# Stepwise mutation of a minibinder against a DnaA N-terminal domain-containing protein

The target is a DnaA N-terminal domain-containing protein from Aneurinibacillus.

Target sequence: MDTIWQETMNRLQKKMSGPSFETWIKGLTLQSFDEANNRMIIGAENEFTRQWIETRMKDLLEDTLFEVAGERYVLAFTVTVKDYLRYSMEQLPPKVDMREENDRASRELMEQVLAEMQSLNQRLDRVETQLLDIKNDIKKIASPTKIPRPVK

Starting binder: SQIAVLEELLKILGDDSEPVEVRKKKIDKVLEDLYDEVQGEKDEDKKEKMKFTANLLYQIGDLIIESIEKKEKIKILINN

A model of the two together, with the target as the first chain:
Amino acid sequence: MDTIWQETMNRLQKKMSGPSFETWIKGLTLQSFDEANNRMIIGAENEFTRQWIETRMKDLLEDTLFEVAGERYVLAFTVTVKDYLRYSMEQLPPKVDMREENDRASRELMEQVLAEMQSLNQRLDRVETQLLDIKNDIKKIASPTKIPRPVK
Amino acid sequence: SQIAVLEELLKILGDDSEPVEVRKKKIDKVLEDLYDEVQGEKDEDKKEKMKFTANLLYQIGDLIIESIEKKEKIKILINN
């Protein structure tokens, strides 16, 4: 199974742009494999990555696994809680020597923008949901549909 | 510099005059150029530092793509 996973990752690296592989795929880990059901549990570094993979890259991953192994796998995606807790408890990796104040300031700015973009996308999701709810309510009011009645 | 990359990504986010697909291609190009710059660095210690900040920019770029897509979807919902 680890050989299949490794070859799948190698093929994905060739099928994708460098940035896309580095961002979304490289950090994925095979958490478990249920041989009886051909089910793989794949761990992502965080919930945002998990959701991105499930919605945008699941088919590519499934197809690439089929190319390597000749079998279709049922994929489930989770957040690797152990890696999150280990990262938090260990603090940052052996201290990156950010000697120049400009480099530190640049990193802090990028981290702030990242957080703002995550917040923006969450707000956009809420706006979309609210608009769909409003449209459904308007459709109910404007509908000429008869009131359903029990028949027989 | 990587700040210039961030500025370019944010400029693309703010430019509503171009179609969604054109803006997505521009963002992908910016990120690919950044990736190539990181891969071309010979100093392994410097390269590792560049990877850390570049990864932040890759995530920002893809989040901007998502925002552009969501804004377009919302715009369609409003107009219908």
């Amino acid at each position: 199974m680890d050989t299949i996973w490794q070859e799948t990752m190698n093929r994905l690296q060739k099928k994708m742009s460098g940035p896309s592989f580095e961002t979304w795929i490289k950090g994925l880990t095979l958490q478990s494999f249920d041989e009886a059901n051909n089910r793989m549990i794949i761990g992502a570094e965080n919930e945002f990555t998990r959701q991105w993979i499930e919605t945008r890259m699941k088919d590519l991953l499934e197809d690439t696994l089929f190319e390597v192994a000749g079998e279709r796998y049922v994929l489930a995606f989770t957040v690797t809680v152990k890696d999150y807790l280990r990262y938090s408890m260990e603090q940052l990796p052996p201290k990156v020597d950010m000697r120049e104040e400009n480099d530190r300031a640049s990193r802090e700015l990028m981290e702030q923008v990242l957080a703002e973009m995550q917040s923006l996308n969450q707000r956009l999701d809420r706006v979309e949901t609210q608009l769909l709810d409003i449209k459904n309510d308007i459709k109910k009011i404007a509908s000429p549909t008869k009131i359903p009645r029990p028949v027989k | 510099s990587q700040i210039a990359v961030l500025e370019e990504l944010l400029k693309i986010l703010g430019d509503d005059s171009e179609p969604v697909e054109v803006r997505k291609k521009k963002i992908d190009k910016v990120l690919e150029d950044l990736y190539d710059e990181v891969q071309g660095e010979k100093d392994e210690d410097k390269k590792e530092k560049m990877k850390f900040t570049a990864n932040l920019l890759y995530q920002i770029g893809d989040l901007i793509i998502e925002s552009i897509e969501k804004k377009e979807k919302i715009k369609i919902l409003i107009n219908n």

All structures and binding effects described here are computed, not measured.

Step 1. Variant Y to R at position 58, I to W at 60 and I to Y at 64, assessed against the target: a large predicted loss in affinity. No reliable pose emerges. Originally, binder Y58 rests on target P19, E22 and T23, while I60 and I64 cover target M110, V113, L114 and M117. Aromatic rings may crowd this greasy helical face, although the arginine could also be responsible. The starting design remains the incumbent.

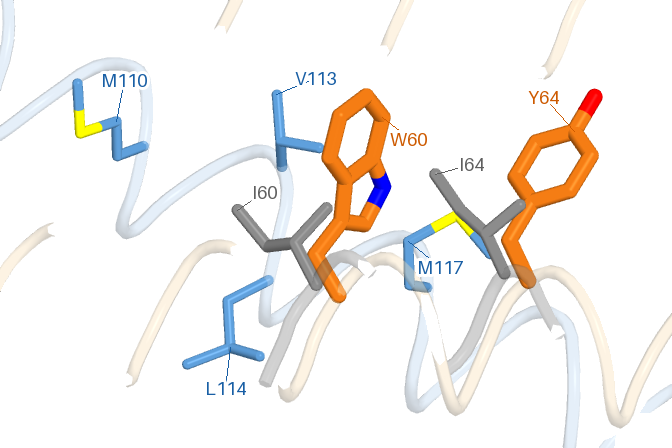
I to W at 60 and I to Y at 64, overlaid on the earlier pose, with old side chains gray, new ones orange and target M110, V113, L114 and M117 blue. Only one of the repeated predictions is pictured each time, with dashes for its possible hydrogen bonds; the description keeps to bonds found in a majority of the models.

Step 2. Mutating L to A at position 34, T to D at 53 and E to P at 66 is expected to weaken binding. The variant cannot be placed with confidence and is dropped. In the incumbent, L34 makes no stable target contact, T53 grazes target R107 and M110, and E66 hydrogen-bonds to target N121. Proline cannot form that side-chain bond and may distort the binder's third helix.

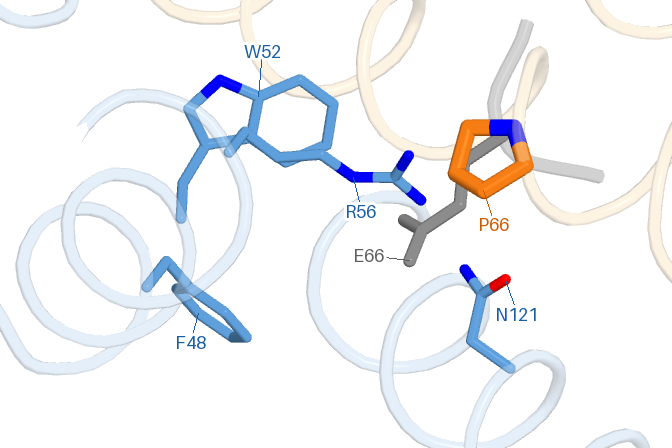
E to P at 66, with target F48, W52, R56 and N121.

Step 3. With K to S at position 49, K to T at 51 and T to D at 53, predicted recognition of the target is better. The pose shifts. Binder position 49 exchanges contacts with target V96 and D97 for a hydrogen bond to target R107, which also forms a salt bridge with the new D53. Position 51 no longer holds a positive charge near target K26. Better charge matching is a plausible cause, and all three mutations enter the incumbent.

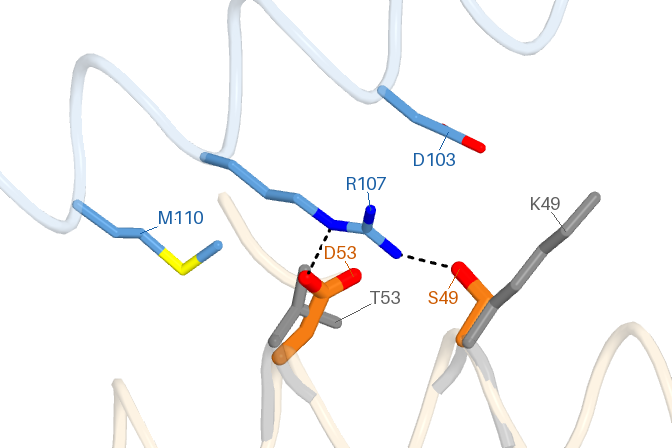
K to S at 49 and T to D at 53, with target D103, R107 and M110 and the earlier binder overlaid on the variant's pose.

Step 4. Changing Y to D at position 35, I to L at 60 and K to E at 73 flags a large predicted affinity loss. No dependable pose remains, and the incumbent stays. Y35 has no lasting target contact at this stage, but leucine may fit target M110, V113 and L114 less well than I60 does. Glutamate at 73 may also repel nearby target E128.

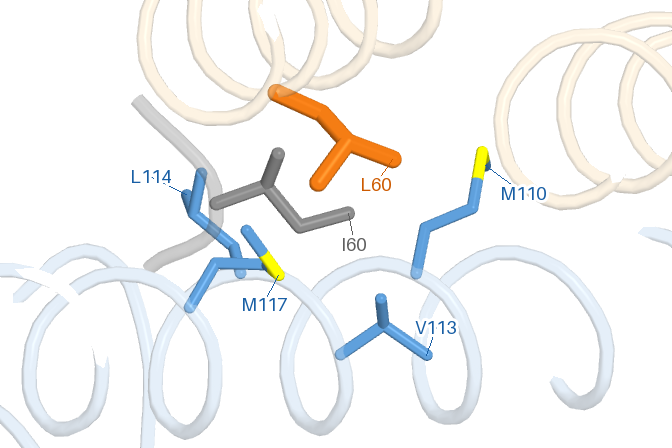
I to L at 60, with target M110, V113, L114 and M117.

Step 5. Variant E to L at position 32, Y to W at 35 and I to H at 74 shows essentially no change in predicted affinity. Position 32 stays off the target, while W35 reaches target T23 and F48. H74 preserves the isoleucine's packing on target L124, V127, E128 and L131 and adds a hydrogen bond to the L124 backbone, but binder K70 stops packing against target D125. The extra contacts bring no net benefit, and the incumbent is retained.

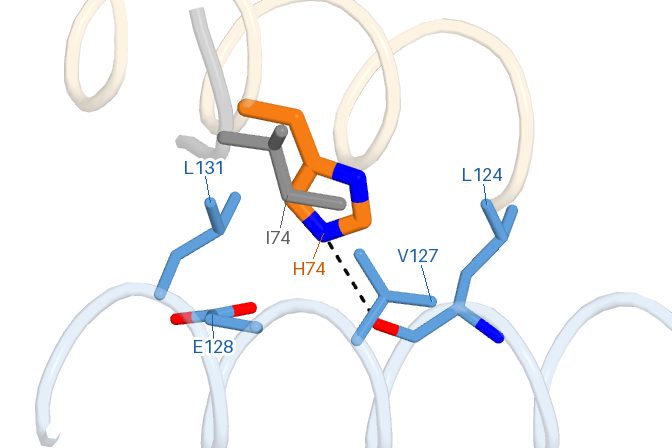
I to H at 74, with target L124, V127, E128 and L131.

Step 6. Mutating S to E at position 67, K to Y at 70 and N to D at 80 is expected to weaken binding greatly. The pose becomes uncertain, and the variant is discarded. In the incumbent, S67 hydrogen-bonds to target N121, K70 pairs with target D125, and N80 makes a backbone hydrogen bond to target K135. Tyrosine cannot supply the salt bridge, and glutamate may be too large for position 67.

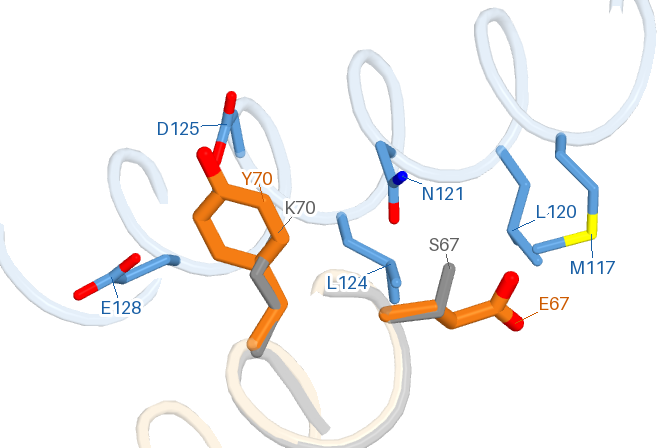
S to E at 67 and K to Y at 70, overlaid on the earlier pose, with target M117, L120, N121, L124, D125 and E128.

Step 7. With G to A at position 40, S to A at 67 and K to R at 73, modelled recognition improves. The pose shifts, and R73 forms a salt bridge with target E128, which the lysine only brushed. A67 loses the serine's side-chain hydrogen bond to target N121 but keeps the backbone one, and binder K70 gains a bond to the same residue. A40 lies off the interface and may steady the binder's second helix. The three are carried forward together.

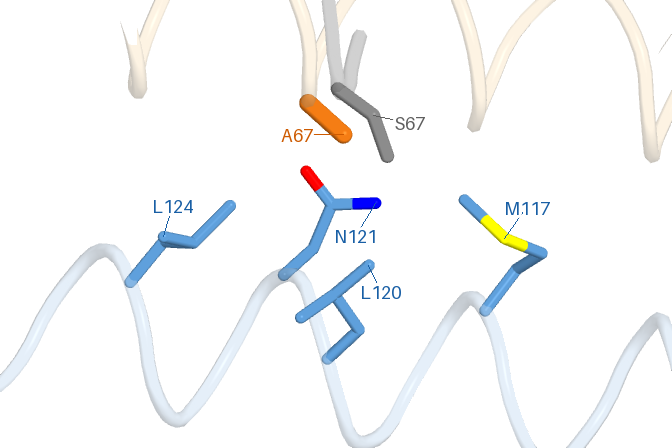
S to A at 67, with target M117, L120, N121 and L124.

Step 8. Changing Q to M at position 2 registers as roughly neutral for predicted affinity. The pose moves, but both side chains lie against target M110. A more hydrophobic residue at this end of the binder apparently adds little, so Q2 stays.

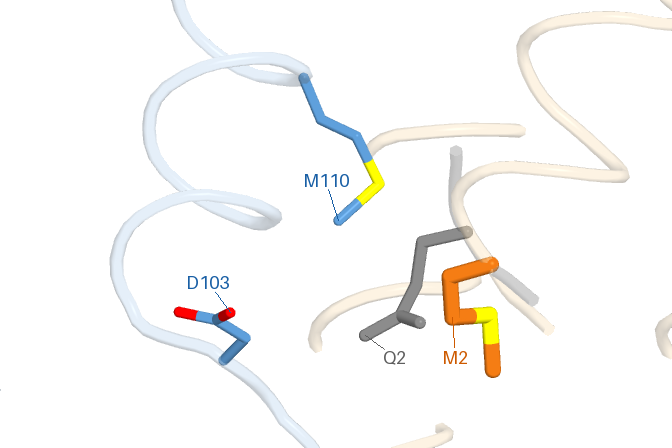
Q to M at 2, with target D103 and M110.

Step 9. Variant Y to L at position 58, assessed against the target: a large predicted gain in affinity. By now the tyrosine sits on target F48 and W52. Leucine keeps both contacts and adds target Q51. Binder D28 and L31 also reach target W52, and L6 reaches target M110. A compact hydrophobic side chain probably lets the binder settle closer to the aromatic patch. This variant becomes the incumbent.

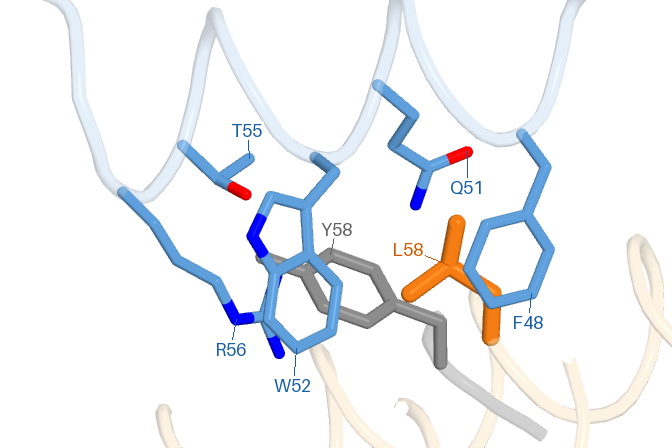
Y to L at 58, with target F48, Q51, W52, T55 and R56.

Step 10. Mutating F to S at position 52, I to V at 60 and E to V at 66 is expected to weaken binding. Binder F52 packs against target Q91, L92 and R107, whereas serine offers only a hydrogen bond to R107. V60 keeps target L114 but loses M110 and V113, and position 66 remains peripheral. Binder S49 and K70 also lose hydrogen bonds. New contacts elsewhere seem unable to repay the lost packing, and the incumbent stands.

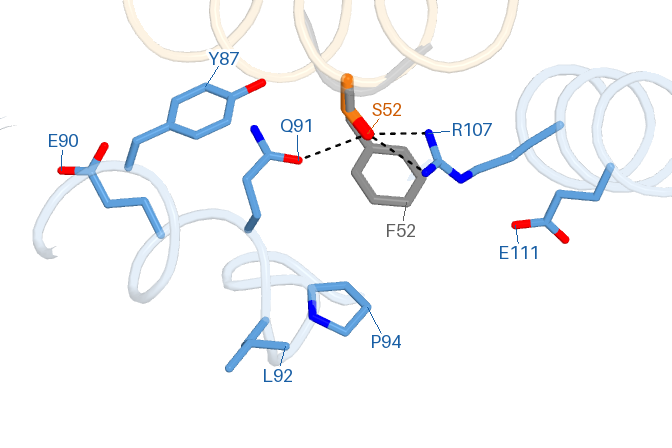
F to S at 52, with target Y87, E90, Q91, L92, P94, R107 and E111.

Step 11. With D to P at position 28, I to M at 65 and A to G at 67, predicted recognition is much poorer. P28 gives up the aspartate's packing on target W52 and its salt bridge with target R56, and M65 loses a glancing contact with R56. G67 keeps the backbone bond to target N121. The pose shifts, and binder Y35 loses contacts with target T23, W24 and T49. Proline and glycine may both unsettle their helices. None of the three is kept.

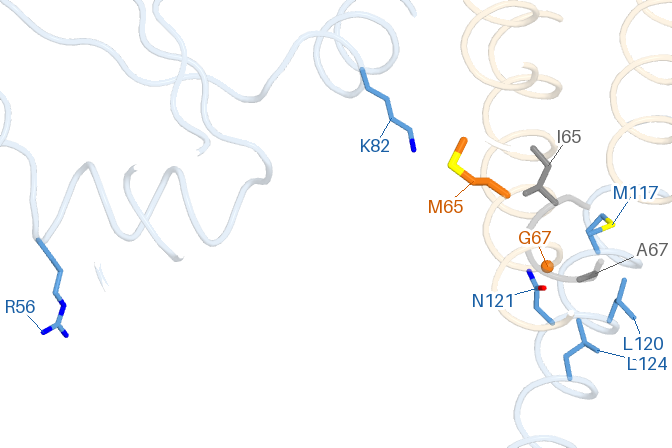
I to M at 65 and A to G at 67, with target R56, K82, M117, L120, N121 and L124.

Step 12. Changing L to V at position 6 registers little effect on predicted affinity. Valine keeps target V113 but no longer reaches L109 or M110. Binder I3 picks up target L109 and L63 picks up target L114, which may compensate. The incumbent keeps L6.

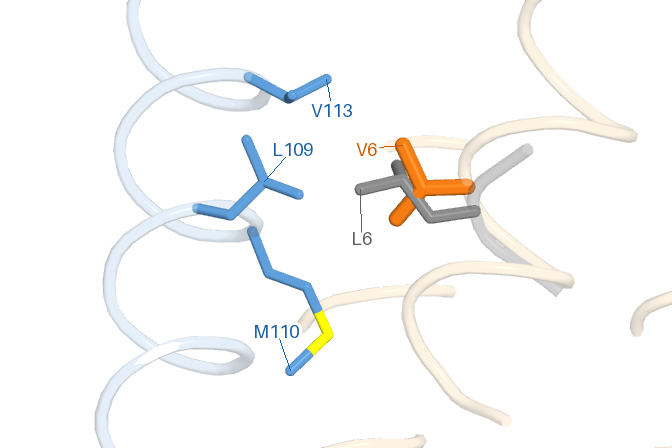
L to V at 6, with target L109, M110 and V113.

Step 13. Variant K to R at position 46 shows no appreciable change in predicted affinity. The lysine skims target R99, and arginine brings a like charge close to it. Any repulsion seems small at this edge of the interface, and the incumbent is unchanged.

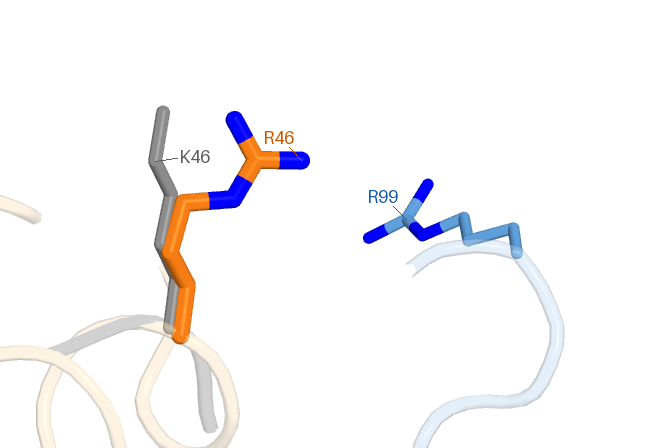
K to R at 46, with target R99.

Step 14. Mutating L to V at position 13, D to W at 53 and L to K at 58 is expected to weaken binding severely. No credible pose is found, and the variant is set aside. Valine shortens a side chain that touches target M117, tryptophan removes the salt bridge to target R107, and lysine brings charge to the site facing target F48 and W52. Any of these could contribute.

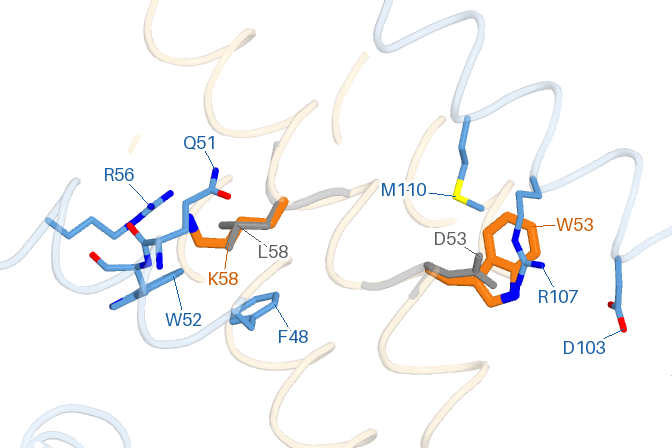
D to W at 53 and L to K at 58, overlaid on the earlier pose, with target F48, Q51, W52, R56, D103, R107 and M110.

Step 15. With F to W at position 52, L to F at 58 and K to Q at 70, modelled recognition is far poorer. The variant has no trustworthy pose, so the incumbent holds. Tryptophan may overfill the space by target Q91, L92 and R107, phenylalanine restores a ring where leucine outperformed tyrosine, and glutamine lacks the charge to pair with target D125.

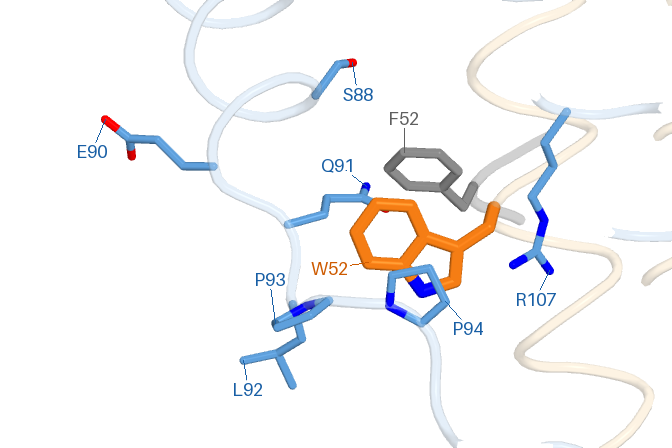
F to W at 52, with target S88, E90, Q91, L92, P93, P94 and R107.

Step 16. Changing Q to Y at position 59 flags a large predicted affinity loss. The glutamine only grazes target Q51 and L114, whereas tyrosine packs against target E47, F48 and L114. However, the pose shifts: binder D28 and L31 leave target W52, and Y35 leaves target T23. The ring seems to gain its own contacts by displacing the binder's second helix. Q59 is retained.

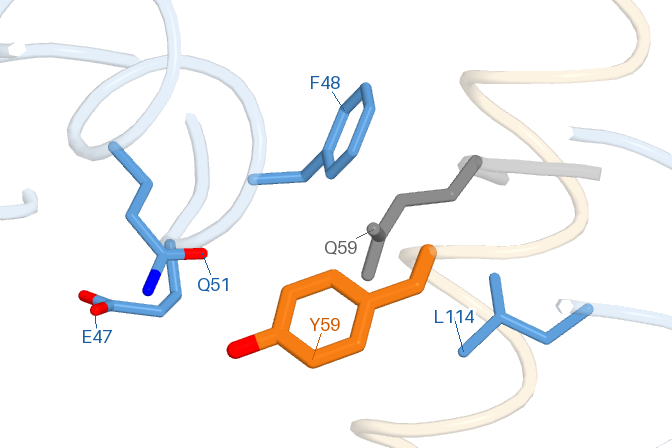
Q to Y at 59, with target E47, F48, Q51 and L114.

Step 17. Variant K to R at position 70, L to Q at 77 and I to M at 78 shows about the same predicted affinity. R70 keeps the salt bridge to target D125 and adds one to target E128, but loses the hydrogen bond to target N121. Q77 loosens the packing on target L131 and L132, while M78 makes firmer contact with L131. These effects may cancel, and the incumbent stays.

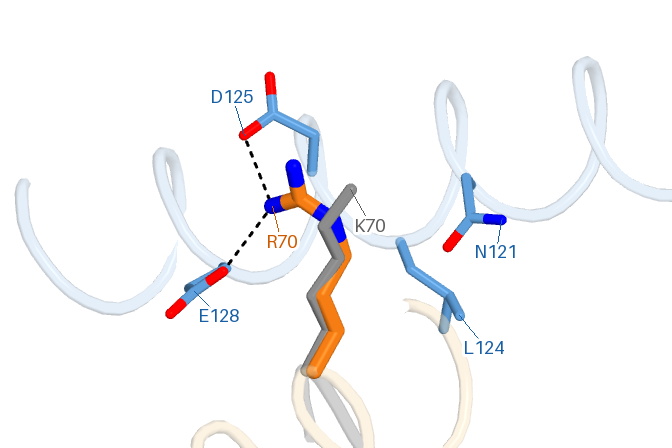
K to R at 70, with target N121, L124, D125 and E128.

Step 18. Mutating E to A at position 48, Q to K at 59 and E to P at 66 is expected to weaken binding. Positions 48 and 66 remain marginal, K59 packs against target L114, and binder L6 loses target M110. These small changes do not clearly explain the result, though proline may again strain the third helix. The variant is not kept.

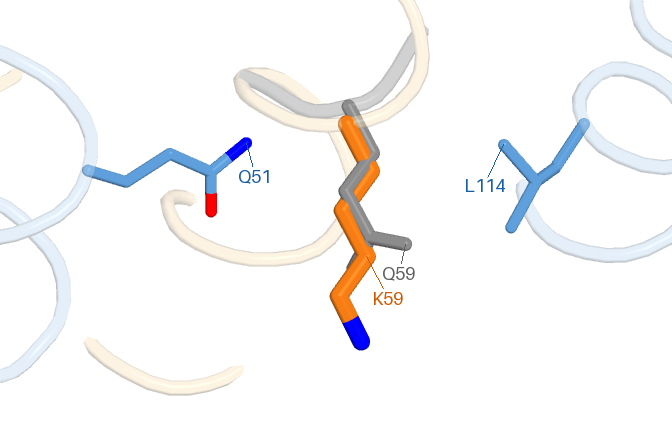
Q to K at 59, with target Q51 and L114.

The best design is the incumbent from step 9, which combines the mutations of steps 3, 7 and 9. It has a confidently modelled interface and is predicted to bind far better than the starting design.

Final binder: SQIAVLEELLKILGDDSEPVEVRKKKIDKVLEDLYDEVQAEKDEDKKESMTFDANLLLQIGDLIIEAIEKKERIKILINN

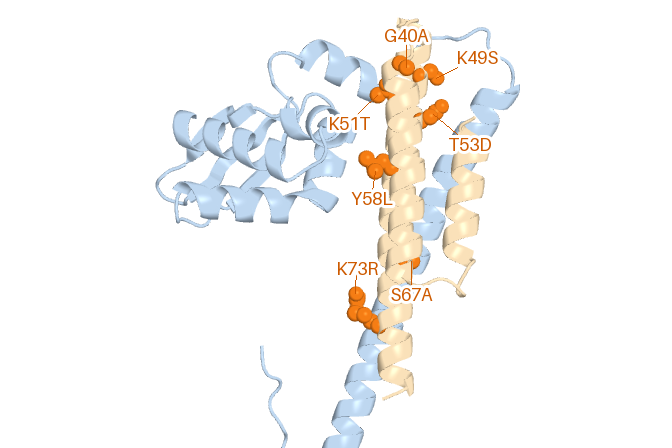
The final complex, with the target pale blue, the binder pale orange and side chains that differ from the start as orange spheres.

The predictions favor a binder whose third helix lays hydrophobic side chains along the target's long helix. Binder L57, I60, L63 and I64 cover the stretch from target M110 to M117, and I74 and L77 cover L124 to L132. The clearest preference is for leucine at binder position 58, against target F48 and W52, with D28, L31 and Y35 gathered around the same patch. Binder F52 packs against target Q91 and L92.

Around this core, the predictions favor complementary polar groups: binder S49 and D53 for target R107, D28 for target R56, lysine or arginine at 70 for target D125, and R73 for target E128. A small residue, alanine, suits position 67 beside target N121.

They disfavor tyrosine at binder positions 58 and 59. Less certainly, because these mutations occur only in combination, they disfavor charge at 58, replacing F52 or I60, and proline within the helices. Added contacts appear to help only when they leave the surrounding interface seated.